# Substitutions in an antibody Fv modelled against a Complex 1 LYR domain protein

The target was a Complex 1 LYR protein domain-containing protein from Percomorphaceae.

Target sequence: MASPLRGEVIRLYKNLLYLGREYPQGSAYFRERLKSAFMKHKDVTDPEKIKKLVARGNFVIKELEALYFLRKYRAIKKRYYEPEK

Starting Fv, numbered sequentially along each chain: VH: DVQLQESGPSLVKPSQTLSLTCSVTGDSIDNDSWSWIRKFPGNRLEYMGYVLNFGITYYNPSLKSRISITRDTSKNQYYLDLNSVTTEDTATYYCANLRLNYWGQGTLVTVSA VL: DIVLTQSPATLSVTPGNSVSLSCRASQSVDDSLHWYQQKSHESPRLLIKYASELESGIPSRFRGRGRGTRFRLSINSVETEDFGMYFCQQSYRGRFTFGGGTKLEIK

Computed backbone of the complex, before any changes:
Amino acid sequence: MASPLRGEVIRLYKNLLYLGREYPQGSAYFRERLKSAFMKHKDVTDPEKIKKLVARGNFVIKELEALYFLRKYRAIKKRYYEPEK
Amino acid sequence: DVQLQESGPSLVKPSQTLSLTCSVTGDSIDNDSWSWIRKFPGNRLEYMGYVLNFGITYYNPSLKSRISITRDTSKNQYYLDLNSVTTEDTATYYCANLRLNYWGQGTLVTVSA
Amino acid sequence: DIVLTQSPATLSVTPGNSVSLSCRASQSVDDSLHWYQQKSHESPRLLIKYASELESGIPSRFRGRGRGTRFRLSINSVETEDFGMYFCQQSYRGRFTFGGGTKLEIK
């Protein structure tokens, strides 16, 4: 496995674990599904297949971020930019 | 360009499993996440659940013990299985993407003896 | 679960007049509240996302407002094509629910 791809896979896994803490069906469920998905593809060595799998995983990150709608960030930004009532 | 089409039986008997297919054209199902929604007689909508990439799912708690949503990238389809149906499951069933800005046309499923 | 209560259940209007539809959440959904239109024999259509963002291709006579637990959809100068059901839907923290709907009908 190429070094850049290994780093991307590890980063993907860590990001998904972090986002899975708030998963609507529970963090334990998400961790089990994440583990299952990585184990299912553990023997993939073709760099192009790995890149496609990483792209699919990064898409899940985007969907989770959209689902969670990071309100805390928007609240902080609104308070700093908009005047008091 | 993205189009969704539901298919499956229009009549299902109580206690059976309702199985529906959503066929997606115009894009790969790996490029979005996918939902099932139903509309009861009387115009009430219920969100049933979604499936993300890699088969990661969320189910409405009211359906959790009966619902399964799965996907098949090779056929560019995703599926709804609803077990142990009763007449209360009579509804129009829609497939849609996760953000609900693309919808299928809907398919009426009647549960009756 | 977050319950969305829409009012009124039915709203009769003469084309050309303006209306406002209400959606109230049982707990804060911040601005994760969306509005859909469903005409007879059609699938739902997204109108407004995140309380106030107009979806591409939706006429500007549709406007959304609100935050937290109270939301409104306004239709300025209702046209005959606007009749049908209107639903609010929340997506707060990935747990989706719909409101009961408001029927907009011709007076």

All complex structures were computed, and the effects on binding were predicted from them rather than measured.

## Light CDR1 and the CDR3 loops

In light D31L/S91D, the original CDR1 aspartate lay against target F69 and the CDR3 serine grazed target L67. The mutant was predicted to be beneficial and became the parent. Both contacts persisted. Heavy S33 gained a hydrogen bond to target E63, while heavy R99 lost its salt bridge to that residue and heavy Y50 loosened from target L67. Leucine plausibly suited the aromatic F69 better than a carboxylate, although neither substitution was tested alone.

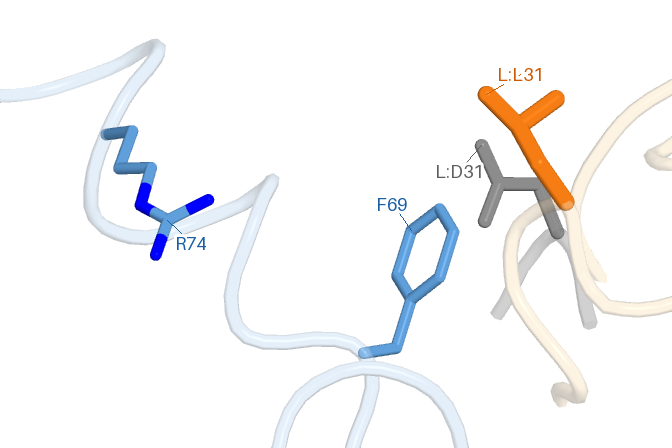
Light D31L near target F69 and R74, with the old side chain gray, the new one orange and target residues blue. Here and below, any dashes link polar atoms that lie close in one sampled model; the text goes by what most predictions agree on, which may be fewer bonds.

Heavy L98N/light D91A changed two CDR3 residues, one resting on target E63 and the other brushing target L67. The predicted effect was deleterious. Neither replacement held a steady contact, and light L31 and Y50 left target F69, suggesting a looser fit across both chains.

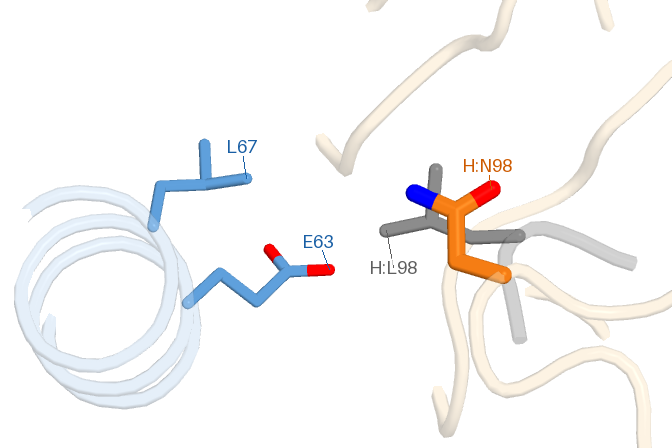
Heavy L98N with target E63 and L67.

## Heavy CDR2 and the CDR3 loops

Heavy Y50F/light R93K altered a CDR2 tyrosine at the edge of target Y23, P24 and L67, and a CDR3 arginine that formed a salt bridge with target E22. This pair was predicted to be deleterious. The lysine kept a backbone hydrogen bond to target L67 but lost the salt bridge, and the phenylalanine only skimmed target Y23. Charge alone apparently did not reproduce arginine's contact, though the missing tyrosine hydroxyl may also have mattered.

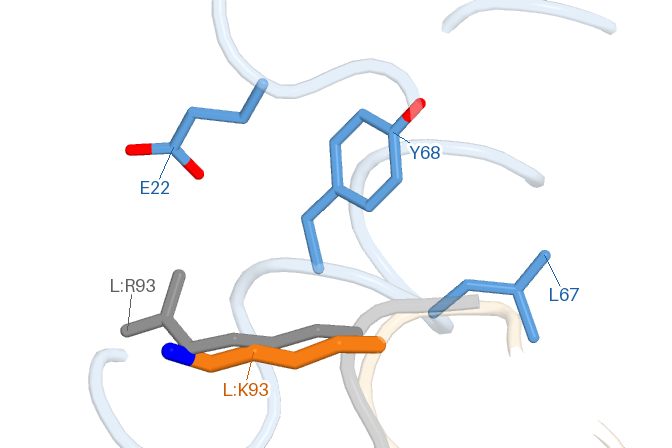
Light R93K with target E22, L67 and Y68.

Heavy N53, in CDR2, lay against target R56 and hydrogen-bonded to it, while light F96, in CDR3, covered target L67. Heavy N53E/light F96R was predicted to be strongly deleterious, and no reliable binding orientation emerged. Placing a charge against the leucine may have outweighed any attraction between glutamate and target R56.

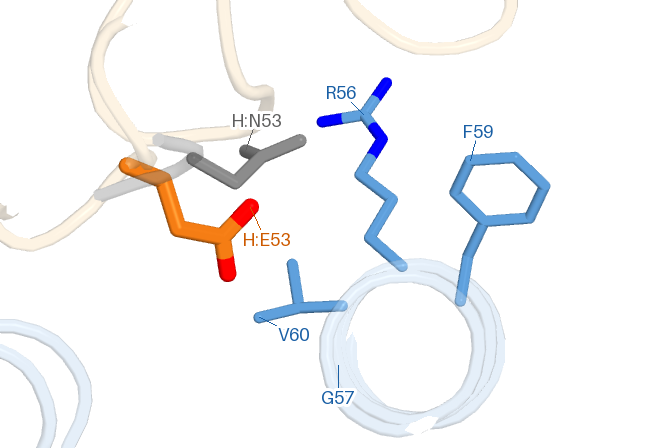
Heavy N53E with target R56, G57, F59 and V60.

Heavy F54S/Y59W replaced a ring nestled against target A37, H41 and R56, and a tyrosine whose backbone bonded to target Q25. The prediction was strongly deleterious, with the Fv's placement left uncertain. Serine could hardly fill the space of a phenyl ring, but the bulkier tryptophan could also have contributed.

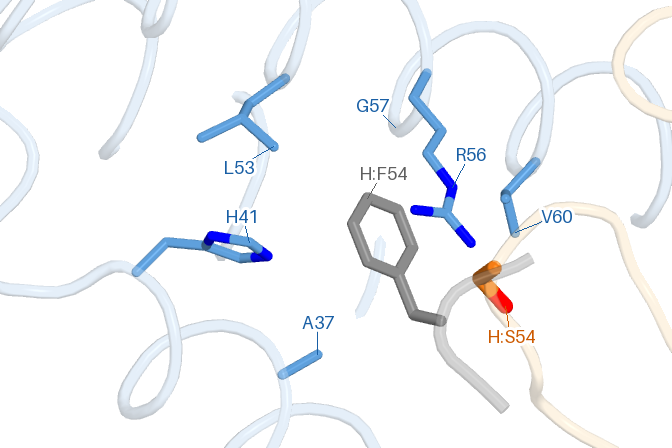
Heavy F54S with target A37, H41, L53, R56, G57 and V60.

Heavy N53D/light G94L changed the asparagine bonded to target R56 and a CDR3 glycine that shared a backbone hydrogen bond with target L67. Modelling indicated a strongly deleterious effect and gave no dependable complex. Glycine permits backbone angles that leucine disfavors, so distortion of the light loop was one possible cause.

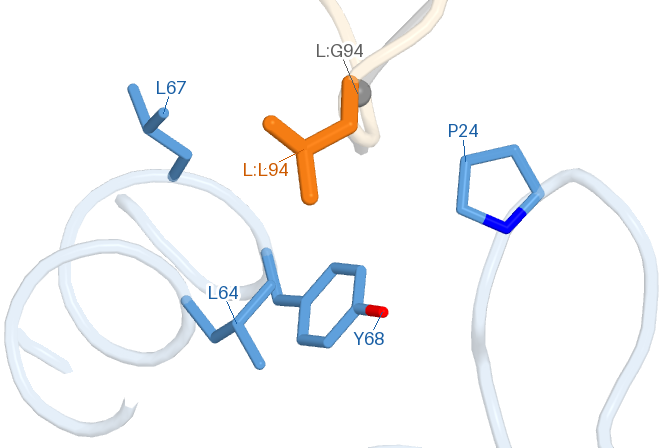
Light G94L with target P24, L64, L67 and Y68.

Heavy N53Y/light D91W put aromatic rings in place of the same asparagine and the aspartate bordering target L67. The mutant was predicted to be strongly deleterious. It could not be docked with confidence, perhaps because one or both rings crowded the interface.

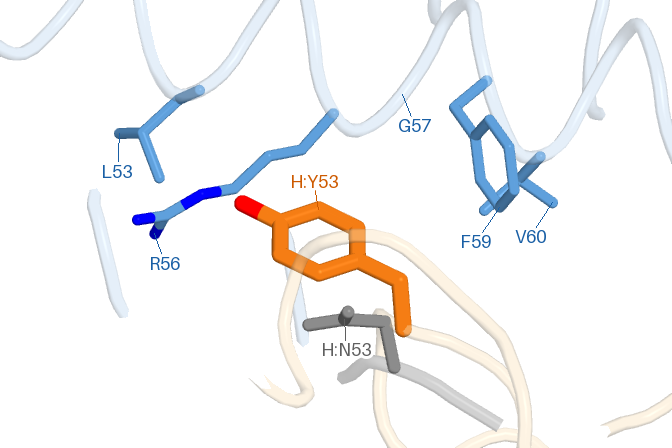
Heavy N53Y with target L53, R56, G57, F59 and V60.

Heavy N53Q/light R93S exchanged the partners of target R56 and E22, respectively. A strongly deleterious effect was predicted. Glutamine retained the hydrogen bond and also reached target V60, but the E22 salt bridge disappeared, and light D30, L31 and Y50 all lost their hold on target F69. The light-chain losses offered a likely explanation, although their cause was not isolated.

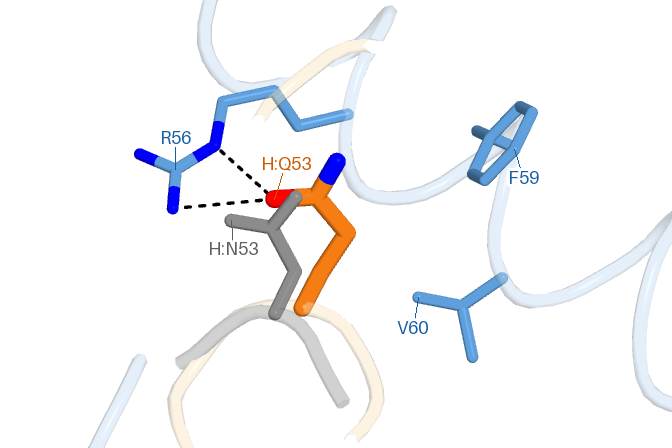
Heavy N53Q with target R56, F59 and V60.

Heavy Y50I changed only the tyrosine that lightly touched target Y23, P24 and L67. On its own, it was predicted to be strongly deleterious, leaving no trustworthy arrangement of the complex. Such sparse contacts did not explain the effect, and the tyrosine may instead have supported the neighboring loops.

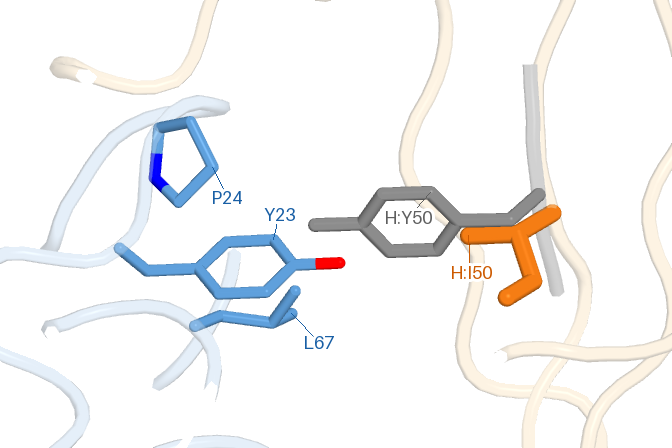
Heavy Y50I overlaid on the parent's pose, with target Y23, P24 and L67.

Heavy Y50M/F54L made aliphatic both that tyrosine and the phenylalanine against target A37, H41 and R56. The pair was predicted to be strongly deleterious. No convincing binding mode was found, suggesting that hydrophobicity could not replace ring shape at one or both sites.

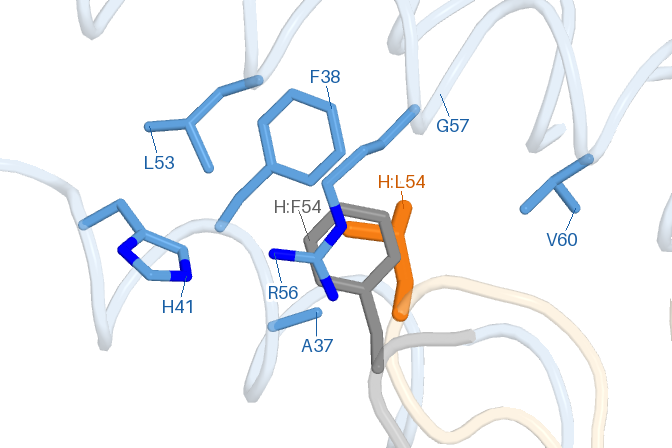
Heavy F54L with target A37, F38, H41, L53, R56, G57 and V60.

## Light-chain loops around target F69

Light Y50E replaced a CDR2 tyrosine that leaned on target F69. The substitution was predicted to be deleterious. Glutamate formed a salt bridge with target R71 instead, and heavy L98 lost contact with target E63. The new ion pair apparently failed to compensate for the lost packing.

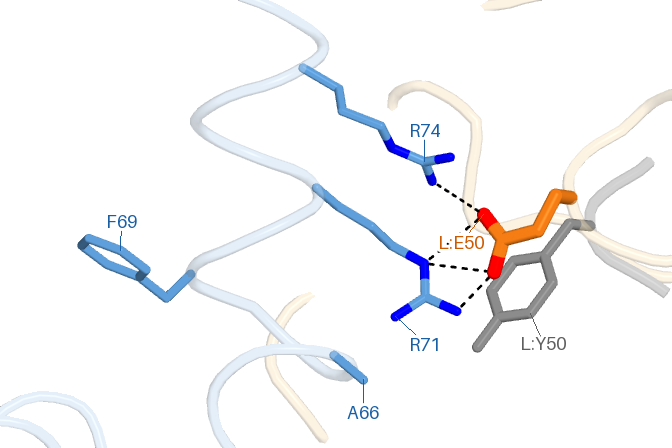
Light Y50E with target A66, F69, R71 and R74.

Light L31D/S32N restored the starting aspartate in place of the leucine on target F69 and enlarged a serine that just reached the same ring. Here the prediction was deleterious. The aspartate paired with target R74, the asparagine grazed target A66, and light Y50 came off F69. Again, a salt bridge seemed a poor exchange for covering this ring.

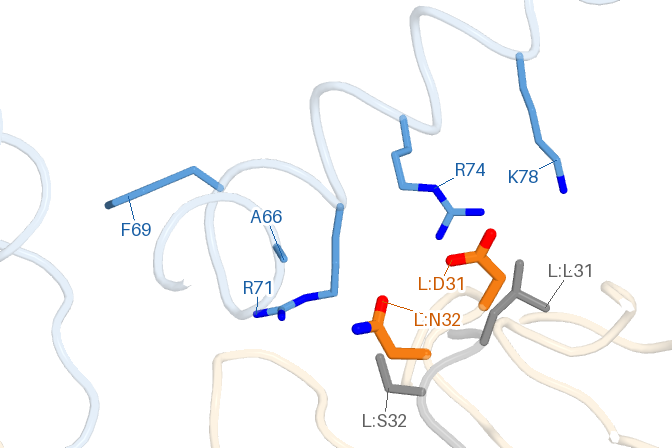
Light L31D/S32N with target A66, F69, R71, R74 and K78.

Light D30S removed a CDR1 carboxylate that sat against target F69. It was predicted to be beneficial and was carried into the parent. Serine made only slight contact with the ring, and heavy L52 lost its contact with target Y23. The contacts did not account for the gain, though removing a charge beside a nonpolar surface may have helped.

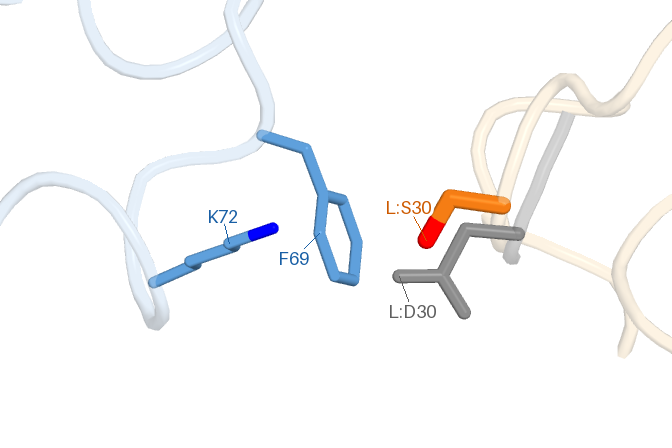
Light D30S with target F69 and K72.

## Heavy-chain loops and light CDR1

Heavy D32E/T57S changed a CDR1 aspartate close to the like-charged target E63, and a CDR2 threonine with backbone hydrogen bonds to target Y23 and Y29 and a further bond to Y29. The pair was predicted to be beneficial and formed the new parent. Glutamate only brushed target F59 and E63, serine kept just the backbone bonds, and heavy L52 regained target Y23. The longer acid may have eased repulsion, but the two effects were not separated.

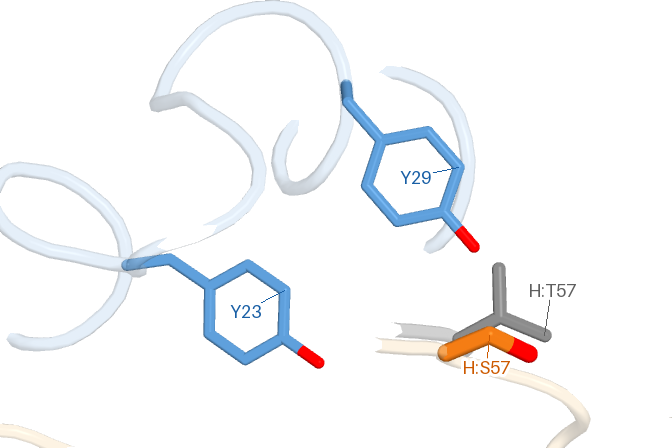
Heavy T57S with target Y23 and Y29.

Heavy I56L/L98F altered a CDR2 isoleucine lying on target Y23 and F30, and the leucine on target E63. The computed effect was strongly deleterious, and the model settled on no reliable orientation. Both sites remained hydrophobic, which pointed to a mismatch in branching or bulk.

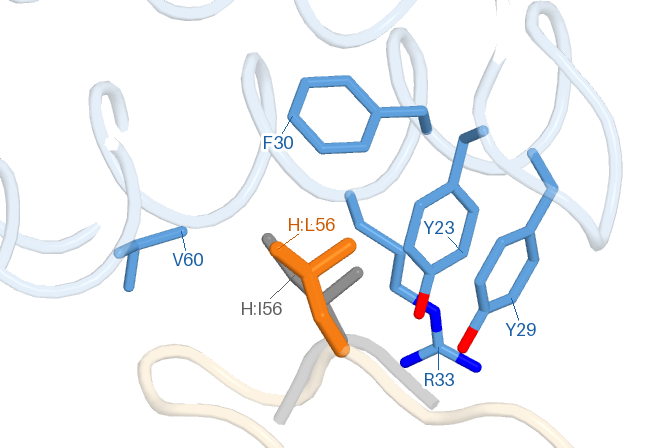
Heavy I56L with target Y23, Y29, F30, R33 and V60.

Heavy F54M/L98V replaced the ring contacting target A37, H41, L53 and R56, and shortened the same leucine. This mutant was predicted to be strongly deleterious. Methionine lay against target L16, F38 and V60 instead, valine scarcely reached target E63, and heavy S33 lost its backbone bond to E63. The flexible methionine may have failed to hold CDR2 in place.

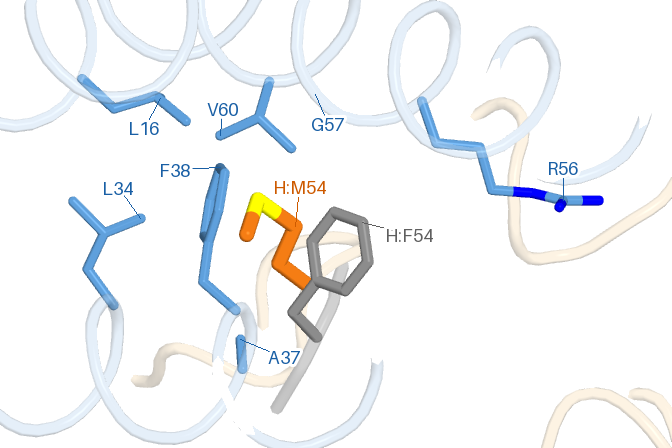
Heavy F54M with target L16, L34, A37, F38, R56, G57 and V60.

Heavy D30G/light L31I changed the CDR1 aspartate salt-bridged to target R56 and the leucine on target F69. The predicted outcome was deleterious, so the parent was retained. Isoleucine still contacted F69, whereas glycine hardly touched R56, and heavy F54 shifted from target L53 toward G57. Loss of the salt bridge was the more evident, though unproven, cause.

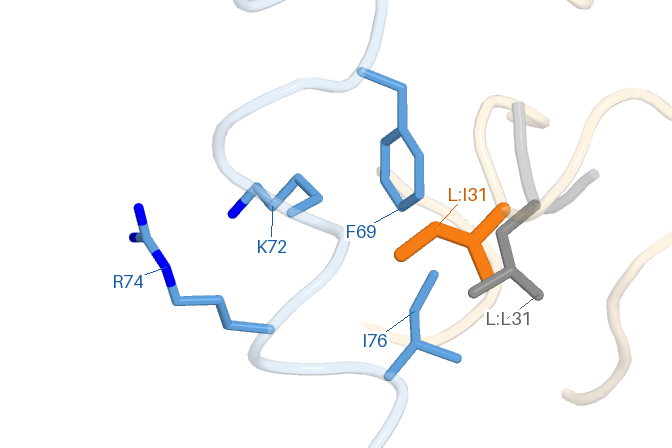
Light L31I with target F69, K72, R74 and I76.

## The resulting interface

The best design combined heavy D32E/T57S with light D30S/D31L/S91D. It was predicted to bind much better than the starting Fv, and its interface was modelled with moderate confidence.

Final sequence: VH: DVQLQESGPSLVKPSQTLSLTCSVTGDSIDNESWSWIRKFPGNRLEYMGYVLNFGISYYNPSLKSRISITRDTSKNQYYLDLNSVTTEDTATYYCANLRLNYWGQGTLVTVSA VL: DIVLTQSPATLSVTPGNSVSLSCRASQSVSLSLHWYQQKSHESPRLLIKYASELESGIPSRFRGRGRGTRFRLSINSVETEDFGMYFCQQDYRGRFTFGGGTKLEIK

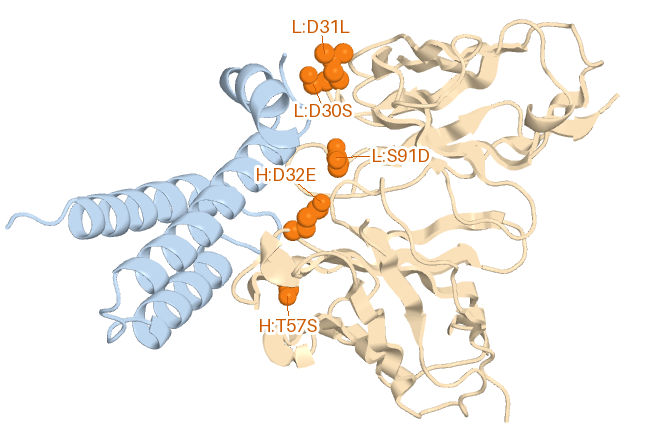
The whole final complex, with the target pale blue, the binder pale orange and side chains differing from the start as orange spheres.

The predictions favored an intact heavy CDR2, with aromatic Y50 near target Y23, branched I56 on target Y23 and F30, and aromatic F54 against target A37, H41, L53 and R56. Target R56 was best served by the short amide of heavy N53 and the acid of heavy D30, and target E63 by heavy L98 packing and heavy S33 hydrogen bonds. On the light chain, they favored R93 opposite target E22, glycine at 94, F96 over target L67, and uncharged residues around target F69, namely S30, L31 and Y50.

The models disfavored trading F69 packing for nearby salt bridges, removing the heavy CDR2 rings, and even conservative changes to the hydrophobic contacts. Because most substitutions were paired, these preferences were firmest for heavy Y50, light Y50 and light S30, which were examined singly.